# Nanobody substitutions against a BolA family transcriptional regulator

The target was a BolA family transcriptional regulator from Gammaproteobacteria.

Target sequence: MSIQQSINASLKESFNPTELIIKNQSHLHKNHDEYRENSHFSVTIVSKCFEGISRINRHKMVYNSLRALLKKNIHALKIKAMTPQEYS

Starting nanobody, numbered sequentially along the chain: QVQLQESGGGLVQAGGSLRLSCAASGYTGRIGFNGWYRQAPGKEREFVAAIFGSGGTVYADSVKGRFTISRDNAKNTVYLQMNSLKPEDTAVYYCAADIDRRTHELYWGQGTQVTVSS

A model of the two together, with the target as the first chain:
């Protein structure tokens, strides 16, 4: 399972989102380092799990869901975490 | 029918401890998210803590280090251990879970009152 597939599976399990868009942006950060592949991702996630929760705590929730992957490969993660009402 | 039932609230002196429980019943799938929220009179409902199916946890800054969320999968029960309680922790505490994932909705318990006297 690829890193992006692993991100997708973890976020679906944790948040049961109505929308989940994951983009691999690693190519925008050129480097000689081999681990740099699959190093930068952006995530747009829409879930009722975020209702009543501050932006900071939503980010903590998403980061926590991906903690193992963040330790291994992911250098940077850009997050947009919204409720369905905020997304429409 | 899918239900969440909170228990364990009550009156406690500042510095004391309480343990809240949230039991899930009638659900048709696995639970990926369990959360505790609270609402004080005249304030908006605020996030307290969450635990995921993976075992990961997140805490609001105001309770970090004092509250611990845990889950007993055999009993389908989530706990909130609340230590070093302060008057500011006084609120109705609600549990939430994604106990029917087909709907993309959170389900909420009825709430349990926690009152911390000075």
């Amino acid at each position: 399972m690829s890193i992006q597939q692993s991100i997708n599976a973890s976020l679906k399990e944790s948040f049961n989102p109505t929308e989940l868009i994951i983009k691999n942006q690693s190519h925008l950060h050129k480097n000689h380092d081999e681990y740099r592949e699959n190093s930068h991702f952006s995530v747009t996630i829409v879930s009722k799990c975020f209702e009543g929760i501050s932006r900071i705590n939503r980010h903590k929730m998403v980061y926590n869901s991906l903690r193992a992957l963040l330790k291994k490969n992911i250098h940077a993660l850009k997050i947009k975490a919204m409720t369905p009402q905020e997304y429409s | 029918q899918v239900q969440l039932q909170e228990s364990g609230g009550g009156l406690v002196q500042a510095g004391g401890s309480l343990r809240l429980s949230c039991a899930a019943s009638g659900y048709t799938g696995r639970i990926g998210f369990n959360g505790w929220y609270r609402q004080a009179p005249g304030k908006e409902r605020e996030f307290v803590a969450a635990i995921f199916g993976s075992g990961g946890t997140v805490y609001a800054d105001s309770v970090k280090g004092r509250f611990t969320i845990s889950r007993d999968n055999a009993k389908n029960t989530v706990y909130l251990q609340m230590n070093s309680l302060k008057p500011e922790d006084t609120a109705v505490y609600y549990c939430a879970a994604d106990i029917d994932r087909r709907t993309h909705e959170l389900y909420w318990g009825q709430g349990t009152q926690v009152t911390v006297s000075s």

All structures and binding outcomes below were computed, and none was measured in an experiment.

## 1. Gly56Ala

Gly56, in the binder's CDR2, only grazed target Asn64. With alanine in its place, the binder was predicted to be about as tight a partner as before. The added methyl group made no more contact than glycine had, and the starting nanobody remained the working design.

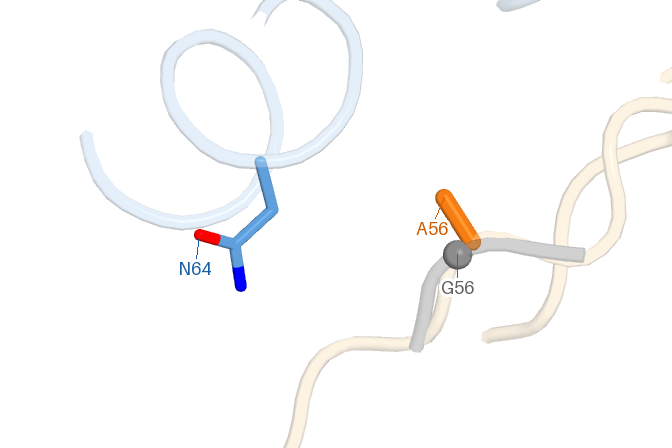
Gly56Ala beside target Asn64, with the old residue in gray, the new one in orange and the target residue in blue. Dashes in these pictures mark polar contacts in a single prediction; the description keeps to bonds found in a majority of the models.

## 2. Asp98Asn

Asp98, in CDR3, made only marginal contact with target Glu13 and Asn16. Relative to the working design, asparagine was predicted to benefit binding.

Asn98 hydrogen-bonded to the backbone of target Glu13 and Ser14, both helical residues. An amide can donate hydrogen bonds to backbone carbonyls where a carboxylate cannot, which probably explains the gain, perhaps along with less repulsion from Glu13. Elsewhere, binder Ser54 gained a hydrogen bond to the backbone of target Asn64, while binder Asp61 lost its salt bridge to target Lys60. Asp98Asn was carried forward.

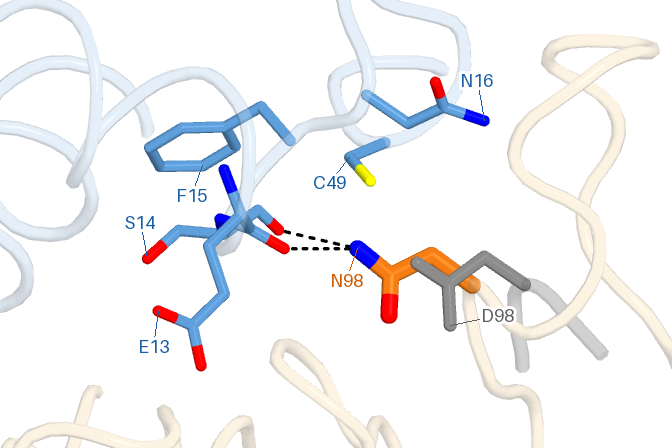
Asp98Asn among target Glu13, Ser14, Phe15, Asn16 and Cys49.

## 3. Val58Asn

Val58, in CDR2, lay against a helical face formed by target Asn57, Lys60, Met61 and Asn64. The computed outcome for asparagine, compared with the working design, was a loss. Asn58 kept only the contacts with Lys60 and Met61, suggesting that a polar amide fitted this surface less well than a compact hydrocarbon. Valine stayed.

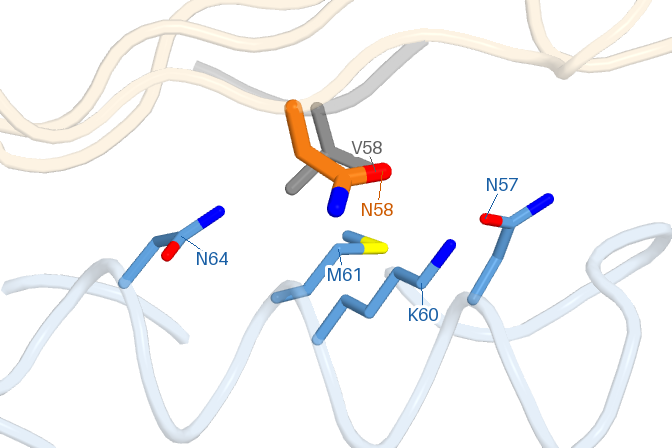
Val58Asn with target Asn57, Lys60, Met61 and Asn64.

## 4. Arg101Asn

Arg101, in CDR3, hydrogen-bonded to the backbone of target Lys12 and Glu13 and rested against Glu13. With asparagine present, the binder's modelled hold stayed about the same. The shorter side chain gave up those contacts and settled against target Asn16, which may have compensated. The substitution was not kept.

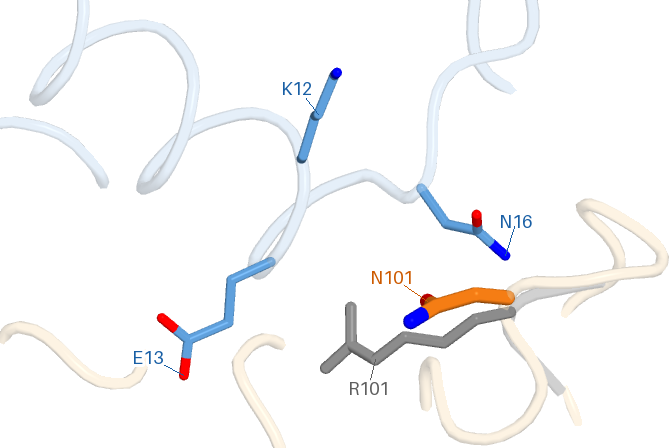
Arg101Asn near target Lys12, Glu13 and Asn16.

## 5. Glu105Gln

Glu105, in CDR3, lay against target Lys48 and formed a salt bridge with it. In the prediction, the glutamine variant looked like neither a better nor a worse binder than the working design. Gln105 scarcely reached Lys48, so the salt bridge apparently contributed little net benefit. The working design kept glutamate.

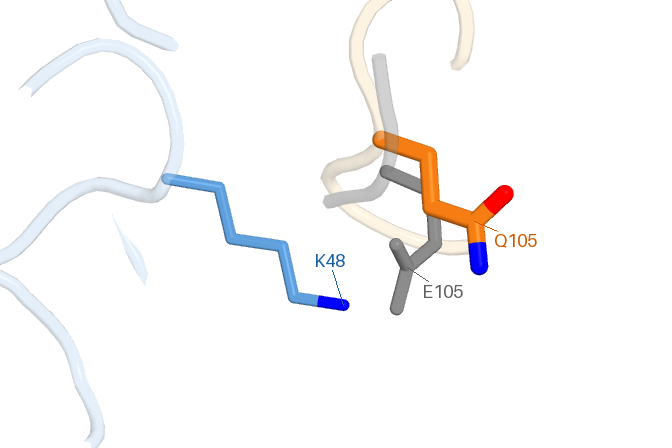
Glu105Gln beside target Lys48.

## 6. Gly32Lys

Gly32, in CDR1, brushed target Glu13 and Ser14. With lysine there, predicted affinity was compromised. Lys32 packed against Glu13 and formed a salt bridge with it, but binder Phe52 lost contact with target Ser14. The long side chain may have disturbed neighboring packing by more than the charge pair repaid. The design was set aside.

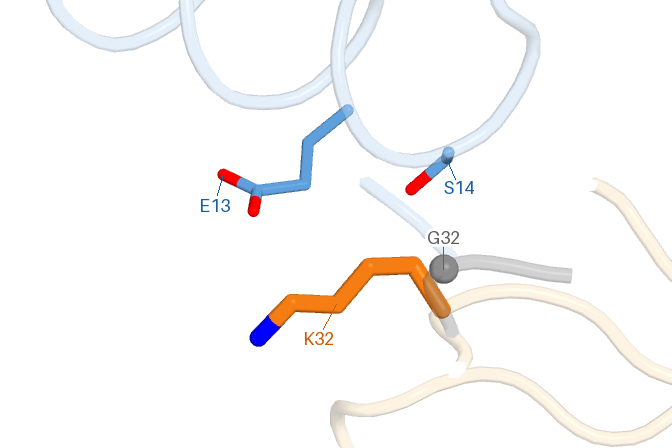
Gly32Lys next to target Glu13 and Ser14.

## 7. Tyr59Ser

Tyr59, in CDR2, had only glancing contact with target Asn57. Serine left the binder an essentially unchanged partner in the prediction. Ser59 was just as peripheral, so the aromatic ring seemed to add little to the interface. Binder Asn98 shifted a hydrogen bond from the backbone of target Glu13 to that of Phe15. Tyrosine was retained.

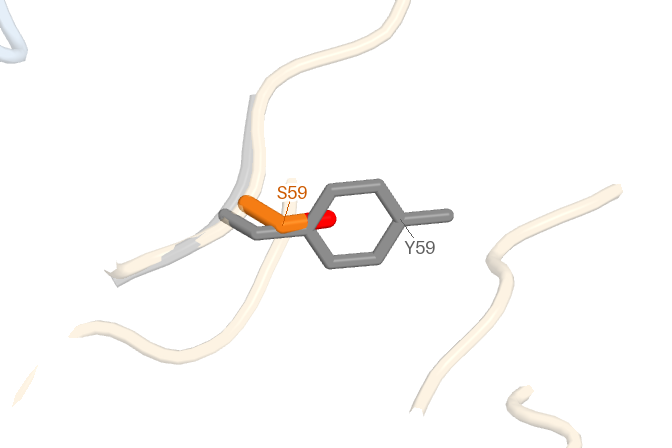
Tyr59Ser, with no target residue close enough to be drawn.

## 8. Leu106Ser

Leu106, in CDR3, packed against target Cys49. Serine was predicted to be highly detrimental relative to the working design. Ser106 made no stable target contact, and binder Ser54 and Asn98 lost their hydrogen bonds to target Asn64 and Glu13, respectively. Leucine probably supplied a hydrophobic anchor that a small polar residue could not replace, and it stayed.

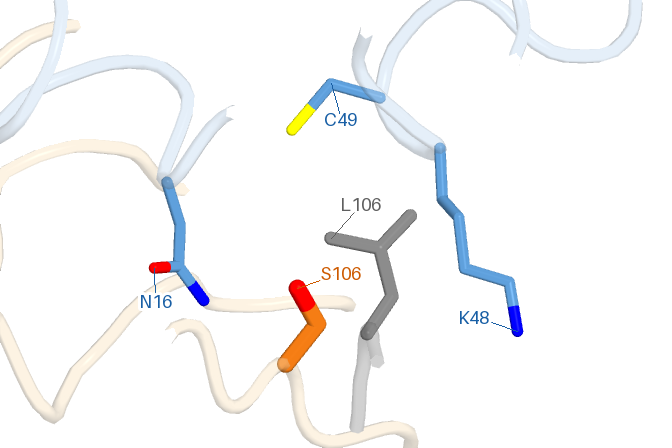
Leu106Ser with target Asn16, Lys48 and Cys49.

## 9. Glu105Gly

This substitution removed the CDR3 side chain that was salt-bridged to target Lys48. Against the working design, the computed outcome was a gain.

Gly105 hardly met Lys48, but the backbone of binder Thr103 now hydrogen-bonded to that lysine. Because glutamine had been neutral, removing the charge was unlikely to be the whole explanation. Glycine's small size or flexibility more plausibly let the loop settle against the target. Glu105Gly joined Asp98Asn in the working design.

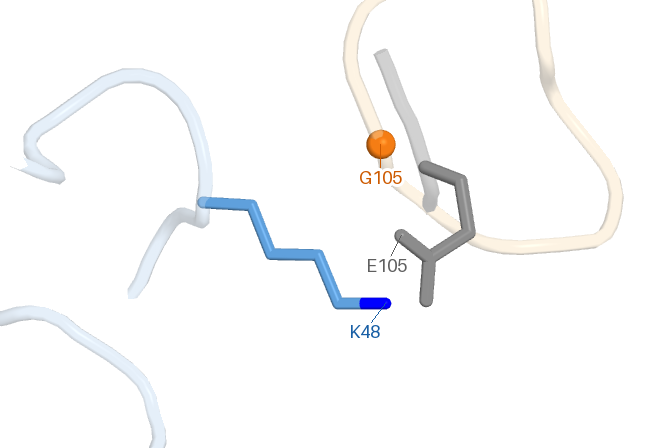
Glu105Gly beside target Lys48.

## 10. Gly55Val

Gly55, in CDR2, lightly touched target Arg67. With valine present, the binder's grip was expected to stay about level. Val55 found no lasting contact. Binder Phe52 and Ser54 lost some interactions while binder Phe33 gained packing against target Phe15 and Cys49, and these shifts may have cancelled out. The substitution was not adopted.

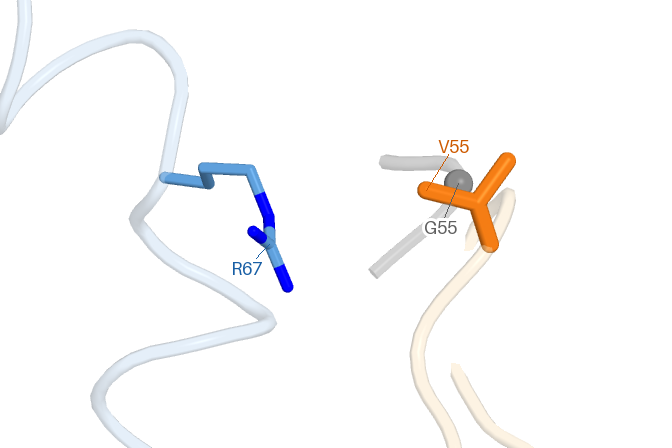
Gly55Val near target Arg67.

## 11. Gly56His

In the working design, binder Gly56 skimmed target Asn64 and Arg67. The modelled histidine variant looked like a far worse binder. His56 had no steady partner, and nearby binder Ser54 lost both its hydrogen bond to target Asn64 and its packing against target Ser65. Since alanine had been tolerated earlier, the bulky ring probably unseated this part of CDR2. Glycine stayed.

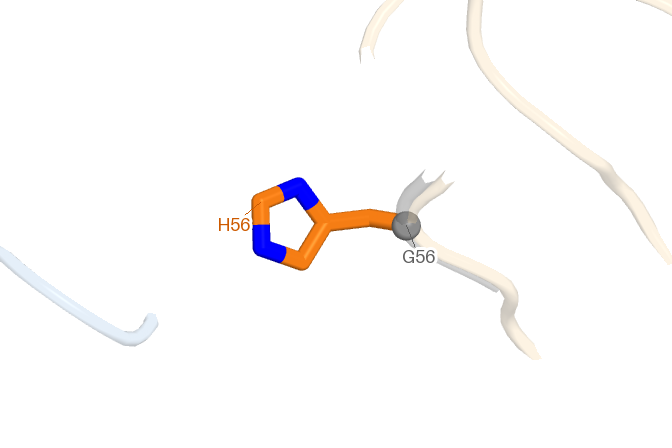
Gly56His, with the old binder overlaid on the new pose and no target residue near enough to be drawn.

## 12. Asn98Ile

Binder Asn98 hydrogen-bonded to the backbone of target Glu13 and Ser14. With isoleucine, predicted affinity was severely compromised. Ile98 packed against target Phe15, Asn16 and Cys49, but its side chain could not form hydrogen bonds, and binder Thr103 and His104 also lost bonds to the target. Nonpolar contact appeared to be a poor exchange for this polar network, and asparagine was kept.

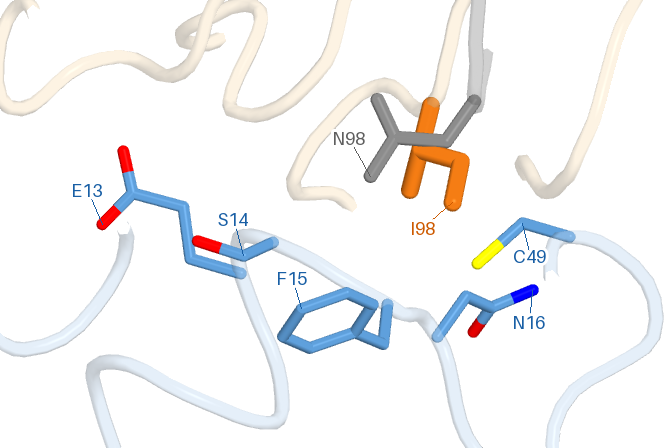
Asn98Ile among target Glu13, Ser14, Phe15, Asn16 and Cys49.

## 13. Val58Leu

Binder Val58 now rested on target Lys60, Met61 and Asn64. Leucine was predicted to make the binder a much looser partner. Leu58 lost the Asn64 contact, and binder Phe52, Ser54 and Thr103 lost contacts too. The longer side chain may have propped the binder away from the helix. The design was dropped.

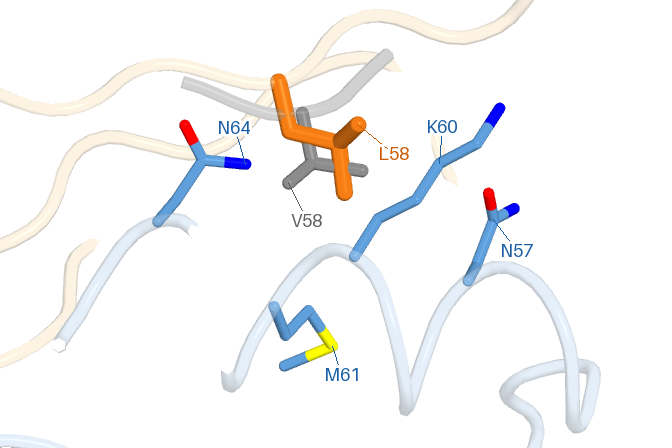
Val58Leu with target Asn57, Lys60, Met61 and Asn64.

## 14. Val58Ile

Isoleucine preserved the branching of binder Val58 while adding a carbon at its contact with target Lys60, Met61 and Asn64. It was predicted to be strongly detrimental relative to the working design. Like leucine, it lost Asn64, and binder Thr103 lost its bond to target Lys48. The site seemed to have little spare room, and valine remained.

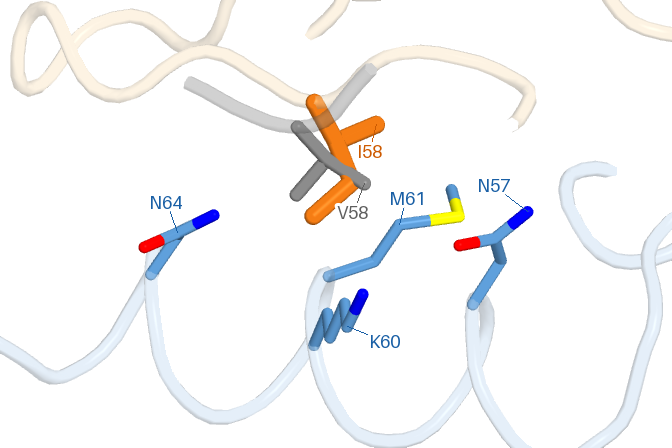
Val58Ile with target Asn57, Lys60, Met61 and Asn64.

## 15. His104Glu

His104, in CDR3, hydrogen-bonded to the backbone and side chain of target Asn16, a loop residue, and packed against it and target Thr18. The computed outcome for glutamate was a large loss against the working design. Glu104 kept none of these contacts and merely grazed target Lys48. A carboxylate presumably could not replace the ring's flat surface and hydrogen-bond donor. Histidine was retained.

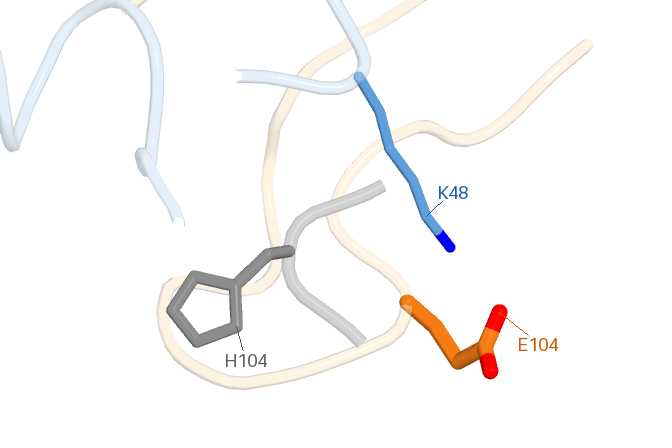
His104Glu near target Lys48, with the old binder overlaid on the new pose.

## 16. Val58Pro

Proline replaced binder Val58 where it met target Lys60, Met61 and Asn64. The binder's modelled hold loosened greatly. Pro58 touched the same residues, so its own contacts did not explain the result. Its constrained backbone may have distorted CDR2, where binder Ser54 lost its interactions with target Asn64 and Ser65. The substitution was discarded.

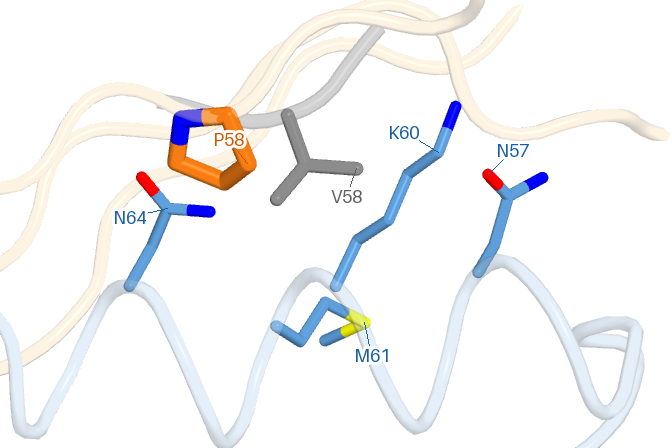
Val58Pro with target Asn57, Lys60, Met61 and Asn64.

## 17. Asn98His

Histidine replaced binder Asn98, which had bonded to the backbone of target Glu13 and Ser14. In the prediction, this variant looked like a much worse binder than the working design. His98 kept the Ser14 bond and packed against target Phe15 and Asn16, but the Glu13 bond disappeared, as did the bond from binder Thr103 to target Lys48. The ring was probably too large to leave CDR3 undisturbed. Asparagine stayed.

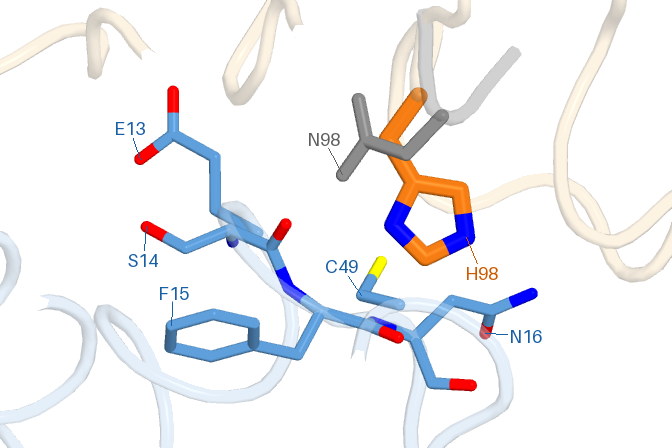
Asn98His among target Glu13, Ser14, Phe15, Asn16 and Cys49.

## 18. Arg101Asn

This substitution recurred in a working design that now carried Gly105 and in which binder Arg101 lay against target Asn16. Predicted affinity fell sharply. Asn101 scarcely reached Asn16, binder His104 lost its packing there, and binder Thr103 lost its bond to target Lys48. The contrast with design 4 suggested that CDR3 depended more on arginine once Gly105 was present. Arginine was kept.

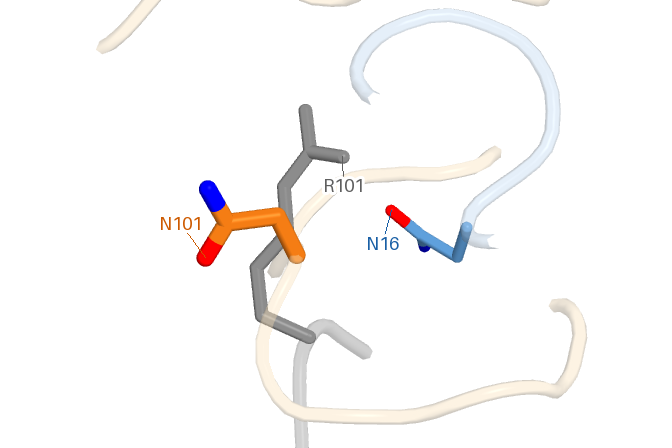
Arg101Asn beside target Asn16, with the old binder overlaid on the new pose.

## The final design

The best design carried Asp98Asn and Glu105Gly, and was predicted to bind far better than the starting nanobody, with a confidently modelled interface.

Final sequence: QVQLQESGGGLVQAGGSLRLSCAASGYTGRIGFNGWYRQAPGKEREFVAAIFGSGGTVYADSVKGRFTISRDNAKNTVYLQMNSLKPEDTAVYYCAANIDRRTHGLYWGQGTQVTVSS

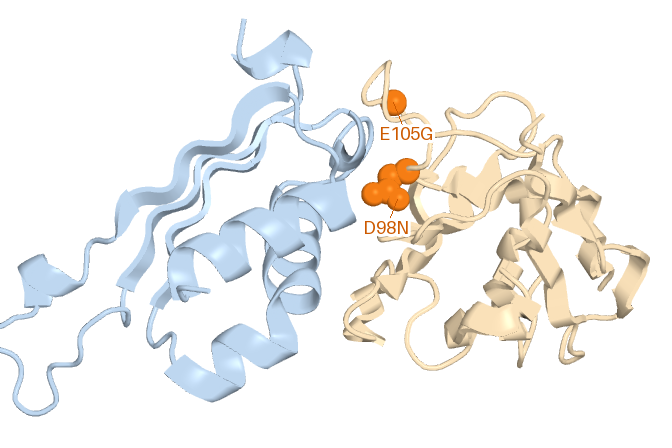
The final complex, with the target in pale blue, the binder in pale orange and the Asp98Asn and Glu105Gly sites as orange spheres.

## What this target wants from a binder

In CDR3, the predictions favored a compact hydrogen-bond donor, Asn98, facing the backbone of target Glu13 and Ser14. They also favored binder His104 against target Asn16 and Thr18, and the binder's hydrophobic Leu106 against target Cys49. Glycine at binder position 105 did better than a salt bridge to target Lys48, and with that glycine in place binder Arg101 mattered.

In CDR2, Val58 suited the target helix bearing Lys60, Met61 and Asn64 better than any replacement tried. Binder Phe52 covered target Ser14, Phe15 and Met61, binder Ser54 met target Asn64 and Ser65, framework Tyr37 and Phe47 lay on target Ile53, and binder Arg30 paired with target Glu13, although none of these was varied.

The predictions argued against bulky replacements for binder Gly32 and Gly56, larger side chains at 58 or 98, asparagine or proline at 58, glutamate at 104 and serine at 106. Overall, they favored close fit and hydrogen bonds involving the backbone over added bulk or charge pairs.